The site on this target, a methyltransferase type 11 domain-containing protein, poses a mixed chemical problem. Its helices present leucines and aromatic rings, with lysines, arginines and histidines close by, so a binder has to cover a greasy surface without leaving polar groups buried and unpaired.

The target sequence: MILLEKLGQQLGHPTRSVYGWLITKFLKYHNKMLEESAVSLSGIQPGDTVLELIGVDYSKYMHKMAGDLLKELVSNGKVSLYQCDVAAMPLADNMVDKVFHCNCYYYWPDLRKGAAEIHRVMKPGEGRVVSFASRREFPGRSWQPEAYMAALRASGFNQVTMEDHQHRHITCQAIYATADK

The starting design, a helical minibinder of 93 residues: SEEKEIKENLELIIEVLEEQIEKFKDVDKELTKIIKKARKEFKEALDEFEKNGEGDLIEEVMEAIYDWLYDFFNHYGIPVGPGALEAYLELMQ

Co-folded model of the target and the binder:
């Protein structure tokens, strides 16, 4: 009970303590695993322009992980990586090849607007979106996966599908969409 | 000195885990099993670092921390994930 309470208190606001240190490492590793999966599923190739969408709550702890995972490709100039909030995408139309995000869409205030902005920035052709997110219900979750899939279809994405992935301890949902413009 | 910080924190964590094992060993067998596994992995990581001085201590420790806390929170029915855990904390207050 006391150990649980101490660890639980650190989840929102880690402190300089062994308990805060533990929670920071936990969240960092958790985010790393999710981002590795999303990057792998995205099929990123040399020459791609890639957009990662980040959320305020998600990025508050671990917002640099994608840059580290793609470090070699980005540093060698083989991949261009952009990281944006869905509400602030200062990107040109038809600019990106691949989009991915982790635990992100269910916090968006306007799901249809988010999907439409993703569609706007994606190049015509076989551009791919991957959303990798936990299945868990919780009070702050605004959207179910089906709502995001419907928003993607309404914005002109094709081949909108969903599958479960077991990754270590977690069952997550991968939502795929193709920008066949 | 990231390895020094890890060593010091692991020593403190192992002490906490040993206290928790004593507290729960006759009360909650599943929780005790989770805690014993974590203690074993932390002791092994610490021993490997002290013996070799060049092991991949960071990756081993990160993996052990994740496995332990995932199982620990899951034992109590606490959802794992940034938004879910924060929402749980607001309900506890």
């Amino acid at each position: 009970m006391i150990l649980l309470e101490k660890l639980g208190q650190q989840l929102g606001h880690p402190t300089r303590s062994v308990y805060g240190w533990l929670i920071t490492k936990f969240l960092k590793y958790h985010n790393k695993m999710l981002e590795e999966s999303a990057v792998s599923l995205s099929g990123i190739q040399p020459g791609d322009t890639v957009l990662e969408l980040i959320g305020v709550d998600y990025s508050k702890y671990m917002h640099k992980m994608a840059g580290d995972l793609l470090k070699e490709l980005v540093s060698n100039g083989k991949v261009s990586l952009y990281q944006c909030d869905v509400a602030a995408m200062p990107l040109a139309d038809n600019m990106v090849d691949k989009v991915f995000h982790c635990n992100c869409y269910y916090y968006w205030p306007d799901l249809r607007k988010g999907a439409a902005e993703i569609h706007r920035v994606m190049k015509p052709g076989e551009g791919r979106v991957v959303s990798f997110a936990s299945r868990r219900e919780f009070p702050g979750r605004s959207w179910q996966p089906e709502a995001y899939m419907a928003a993607l279809r309404a914005s002109g994405f094709n081949q909108v599908t969903m599958e479960d992935h077991q990754h270590r301890h977690i069952t997550c949902q991968a939502i795929y969409a193709t920008a066949d413009k | 000195s990231e390895e020094k910080e890890i060593k010091e924190n692991l020593e403190l964590i192992i002490e906490v885990l040993e206290e928790q094992i004593e507290k729960f060993k006759d009360v909650d067998k599943e929780l005790t099993k989770i805690i014993k596994k974590a203690r074993k992995e932390f002791k092994e990581a610490l021993d490997e670092f002290e013996k070799n001085g060049e092991g991949d201590l960071i990756e081993e420790v990160m993996e052990a921390i994740y496995d332990w806390l995932y199982d620990f929170f899951n034992h109590y029915g606490i959802p794992v994930g940034p938004g879910a855990l924060e929402a749980y904390l607001e309900l506890m207050q």

All structures and binding outcomes here are computed by a model, not measured. Each variant is built on the best design so far, called the parent, and changes are always in the binder.

## Variant 1: N9Q/E59T/Y66F

N9Q/E59T/Y66F is predicted to be highly detrimental to binding relative to the starting design. In the parent, N9 lies against target V18 and W21, E59 forms a salt bridge with target K32, and Y66 sits among target F26, Y29 and M33 while hydrogen bonding to H30. The variant cannot be placed reliably. Removing the charge and the hydroxyl plausibly costs both polar links, but the three changes cannot be separated.

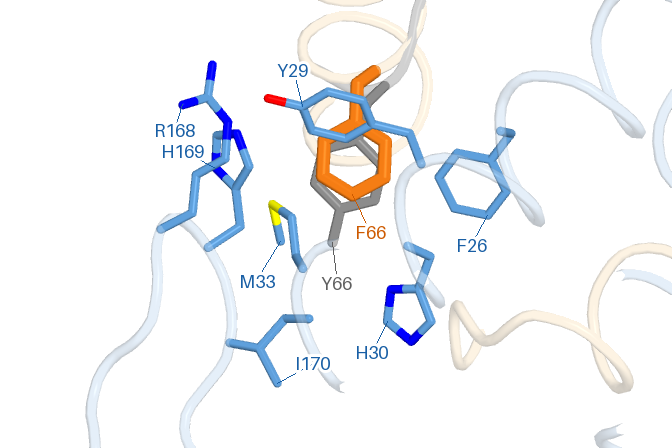
Y66F laid onto the parent's pose near target F26, Y29 and H30, with the old side chain gray, the new one orange and target residues blue. These views use one predicted model apiece and draw its polar contacts as dashes; some don't hold up in repeat predictions, and the text doesn't count them.

## Variant 2: V16W/Q20A/N74M

For modelled binding, V16W/Q20A/N74M is very harmful. Binder V16 and Q20, on helix 1, both rest on target L3, while binder N74 only grazes target R136. No dependable pose emerges, so crowding by the large tryptophan is just one possible explanation.

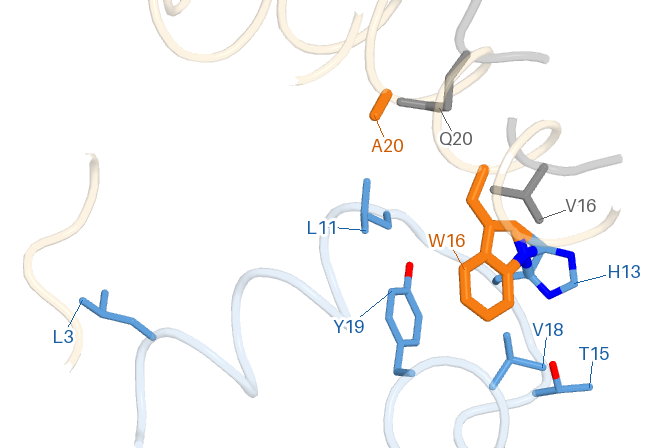
V16W and Q20A, with target L3, L11, V18 and Y19.

## Variant 3: Y70E

Carrying Y70E, the predicted complex appears far less stable than the parent's. Binder Y70, on helix 3, leans on target H169 and hydrogen bonds to its backbone. The new binding mode is uncertain, but glutamate has no ring to offer, and its charge may be costly to shield from water.

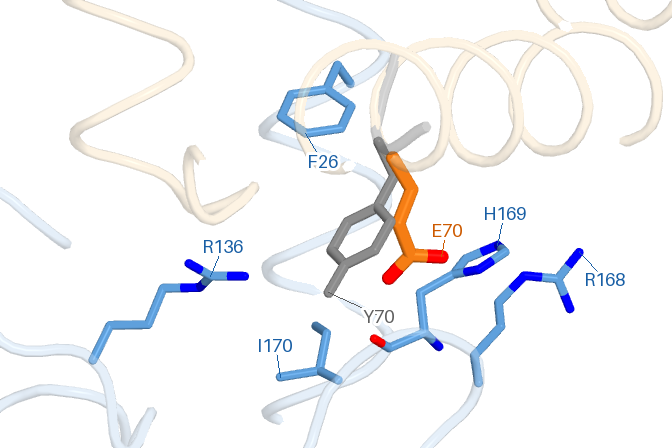
Y70E laid onto the parent's pose, beside target R168, H169 and I170.

## Variant 4: L85E

L85E produces tighter predicted binding and is carried forward. On helix 4, the leucine touches target L11, whereas the glutamate lies against G12 in a target loop. Elsewhere, binder W68, V80 and P82 pick up target L7, H30 and N103 respectively, while binder Y66 and L89 lose some packing. No new salt bridge appears, so the gain may come from the interface resettling.

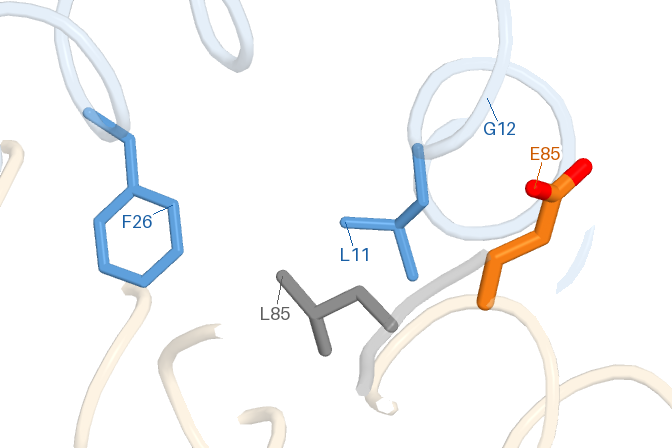
L85E, with target L11, G12 and F26.

## Variant 5: G83W

The G83W variant performs worse than the parent in the prediction. The loop glycine has no consistent partner, while tryptophan reaches target N103, Y106, Y107, R136 and F138 and makes a backbone hydrogen bond to Y107. These added contacts do not explain the loss. Perhaps the loop needs glycine's small size or backbone freedom.

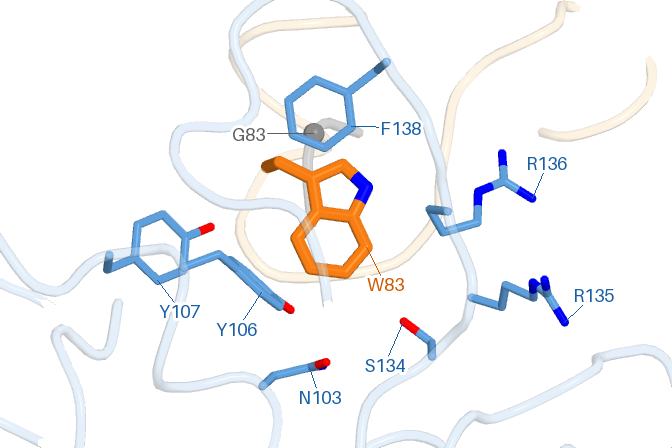
G83W among target N103, Y106, Y107, R136 and F138.

## Variant 6: Q20D/K43R/Y70H

In terms of computed binding, Q20D/K43R/Y70H is an improvement, and it becomes the parent. Binder D20 still touches target L3, and position 43 stays off the interface. Binder H70 keeps target H169 but gives up I170, and binder P82 gains a backbone hydrogen bond to target R136. Unlike glutamate, histidine preserves a ring at 70, which may be why it is accepted, though no single change can take the credit.

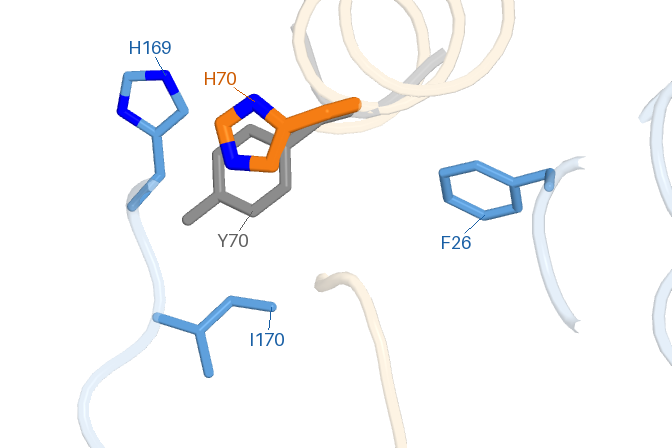
Y70H, with target F26, H169 and I170.

## Variant 7: E5D/Y66N/P82V

Relative to the parent, E5D/Y66N/P82V is expected to damage binding severely. Binder position 5 lets go of target W21. Asparagine at 66 keeps only target F26 from the tyrosine's broad patch and loses the hydrogen bond to H30. Valine at 82 merely brushes target Y107, where proline engaged N103, Y106, R136 and F138. The binder shifts, plausibly because several footholds weaken together.

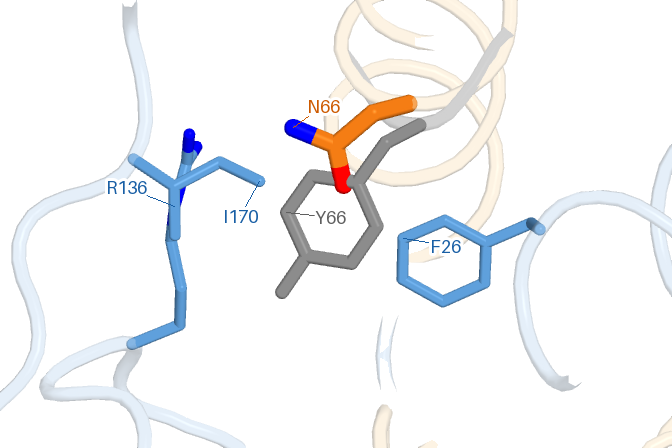
Y66N, with the parent laid onto the new pose, near target F26, R136 and I170.

## Variant 8: E5F

For predicted binding, E5F is strongly detrimental. Binder E5 lies against target W21, so a phenylalanine might seem a natural stacking partner, yet the model finds no convincing arrangement. The contacts leave the cause open, although glutamate generally suits the beginning of a helix and keeps an exposed edge solvated.

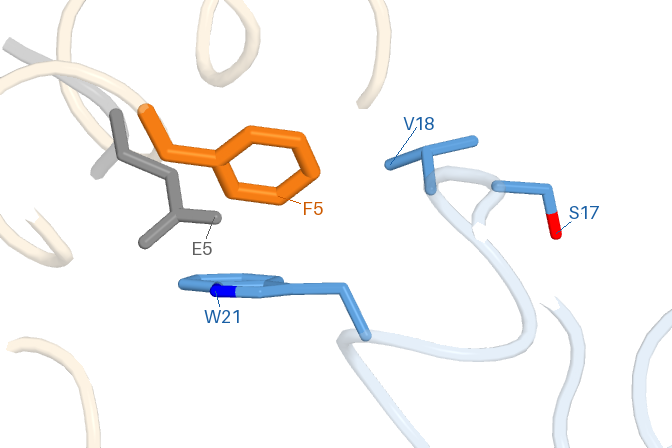
E5F laid onto the parent's pose, next to target S17, V18 and W21.

## Variant 9: L69M/Y76N/Y88L

With L69M/Y76N/Y88L, the modelled complex looks much less stable than the parent's. Binder L69 nestles against target L7, L22 and F26, binder Y76 covers target L4, and binder Y88 stretches along the target helix from L4 to L11. Losing two rings while reshaping a central side chain probably erodes this hydrophobic cover, but there is no trustworthy pose to check.

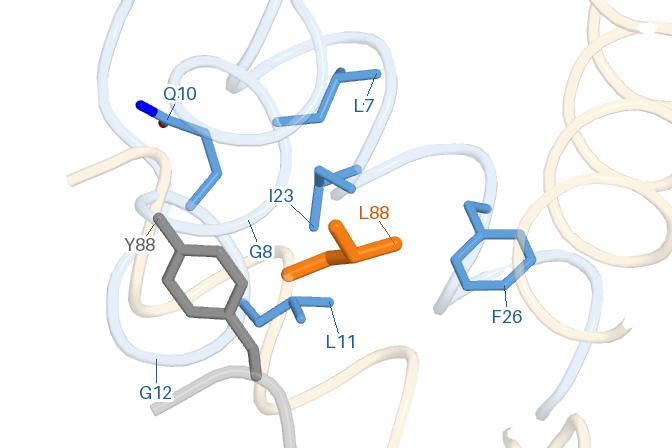
Y88L laid onto the parent's pose, near target L7, G8 and L11.

## Variant 10: I13V/V16M/F72A

I13V/V16M/F72A yields much weaker computed binding. In the parent, I13 meets target L22, V16 meets target L3, and F72 spans target L3, L4 and L7. The variant's placement is unresolved. Deleting the ring from that leucine cluster is a reasonable suspect, though the other changes may contribute.

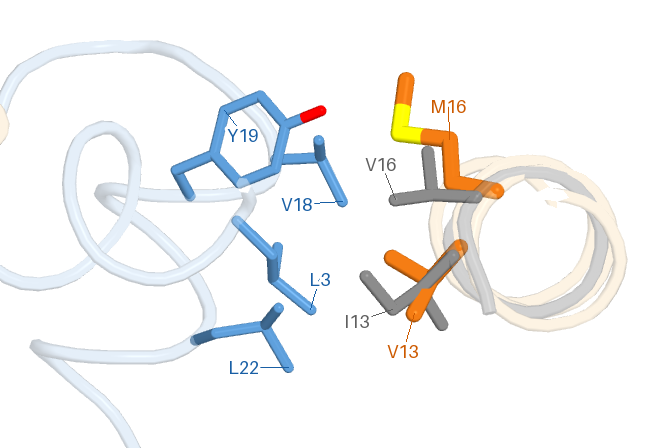
I13V and V16M laid onto the parent's pose, with target L3, V18, Y19 and L22.

## Variant 11: A84M

The A84M variant is predicted to perform better than the parent and replaces it. Alanine on helix 4 scarcely reaches target L11 and R136, while methionine settles against L11 and F26. Its long, flexible side chain likely fills spare hydrophobic space, outweighing a lost contact between binder Y88 and target Q9.

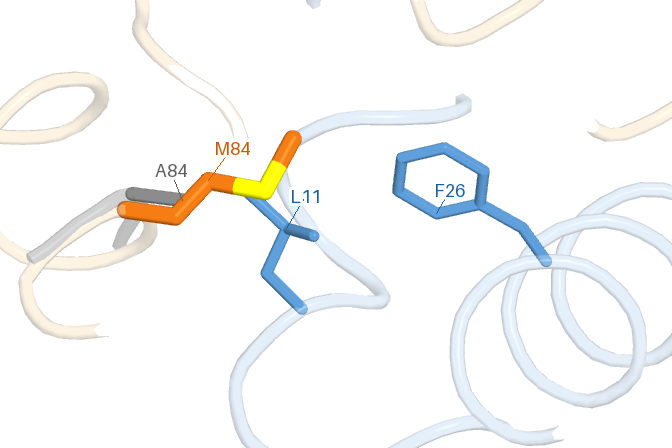
A84M, with target L11 and F26.

## Variant 12: F72V

In terms of predicted binding, F72V is a step backward. Valine retains target L3 but no longer reaches L4 or L7, and binder V16 and D20 also lose target L3. New contacts elsewhere, including a hydrogen bond from binder E5 to target W21, do not make up the difference. This single change suggests that the leucine cluster needs phenylalanine's reach.

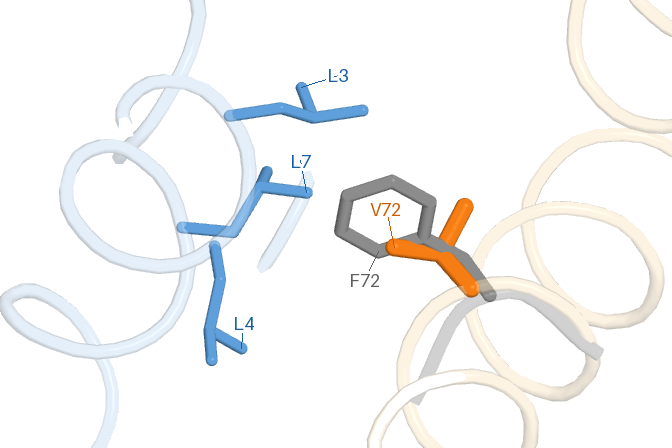
F72V facing target L3, L4 and L7.

## Variant 13: D20Y/F72M/G83W

D20Y/F72M/G83W is computed to be detrimental to binding relative to the parent. The pose moves: binder position 20 trades target L3 for Q10, binder M72 only skims target L3, and binder W83 lands on target L4, I23 and F26. The result fits the earlier losses at 72 and 83, but says little about D20Y alone.

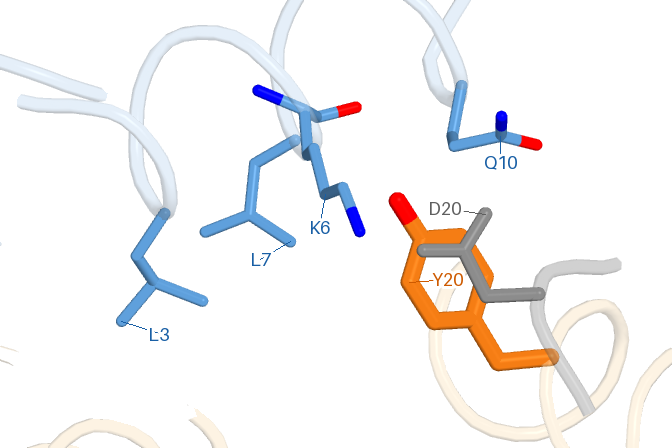
D20Y, with target L3, K6, L7 and Q10.

## Variant 14: D20V

For modelled binding, D20V is about neutral, so the parent keeps its aspartate. Either side chain touches target L3. Binder F24 and Y76 gain target M1 while binder V16 loses target L3, suggesting that a greasier residue here rearranges packing with little net benefit.

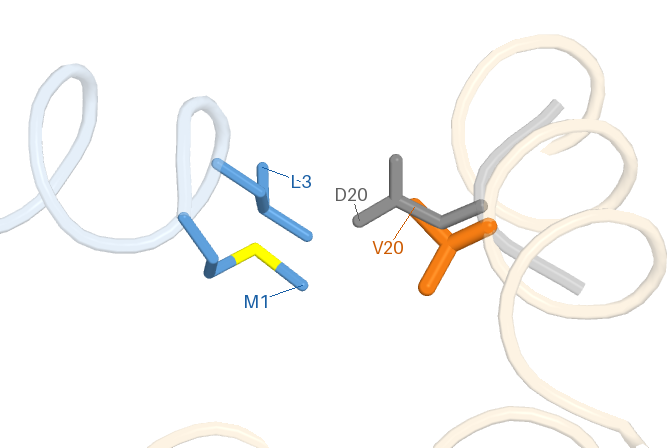
D20V beside target M1 and L3.

## Variant 15: E54S/F72Y/E85Y

Carrying E54S/F72Y/E85Y, the predicted complex appears far less stable than the parent's. Binder position 54 has no lasting target contact either way. In a shifted pose, binder Y72 keeps target L3 and L7 but not L4, binder Y85 leaves target L11 and G12 for Y58, and binder Y88 loses target L4 and L11. A hydroxyl among the leucines, extra bulk at 85, or both could be responsible.

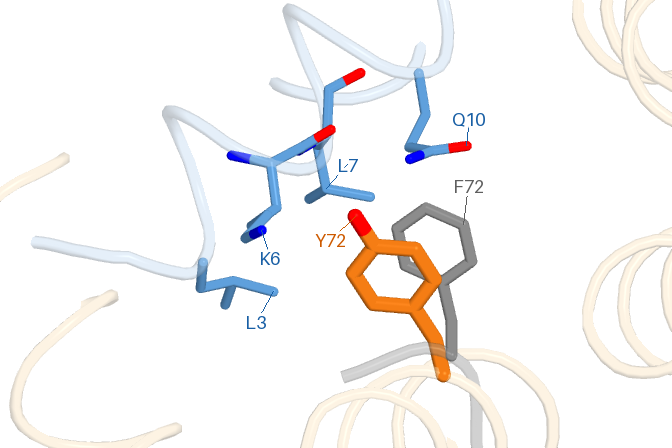
F72Y, with the parent laid onto the new pose, near target L3, K6, L7 and Q10.

## The resulting design

The best design is variant 11, which carries Q20D/K43R/Y70H/A84M/L85E and is predicted to bind far better than the start, with a confidently modelled interface.

Its sequence: SEEKEIKENLELIIEVLEEDIEKFKDVDKELTKIIKKARKEFREALDEFEKNGEGDLIEEVMEAIYDWLHDFFNHYGIPVGPGMEEAYLELMQ

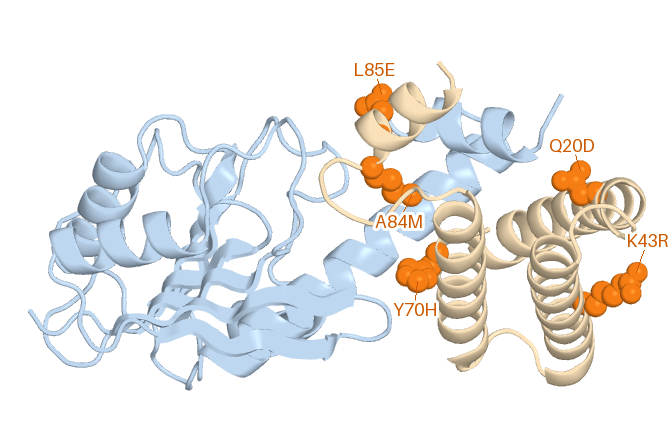
The whole final complex, with the target pale blue, the binder pale orange and side chains that differ from the start as orange spheres.

## What this target wants

The predictions favor broad hydrophobic cover over target L3, L4, L7, L11, L22 and F26. Binder helix 3 supplies much of it through I65, W68, L69, F72, F73 and Y76, helped by I13 and V16 on helix 1 and by M84 and Y88 on helix 4. Single changes support phenylalanine over valine at 72 and methionine over alanine at 84. The other roles are inferred from contacts or combined changes.

Around that core, the favored design pairs binder E59 with target K32, binder E63 and D67 with target R168, and binder Y66 with target H30. The predictions also prefer a polar ring such as histidine or tyrosine at binder position 70, and glutamate at 5 and 85. Position 20 accepts aspartate or valine about equally.

The changes to avoid, by these predictions, are shrinking binder F72, putting glutamate at 70, and adding phenylalanine at 5 or tryptophan at 83. Extra bulk appears to pay where it extends the existing hydrophobic core, but a side chain that touches more of the target does not necessarily improve predicted binding.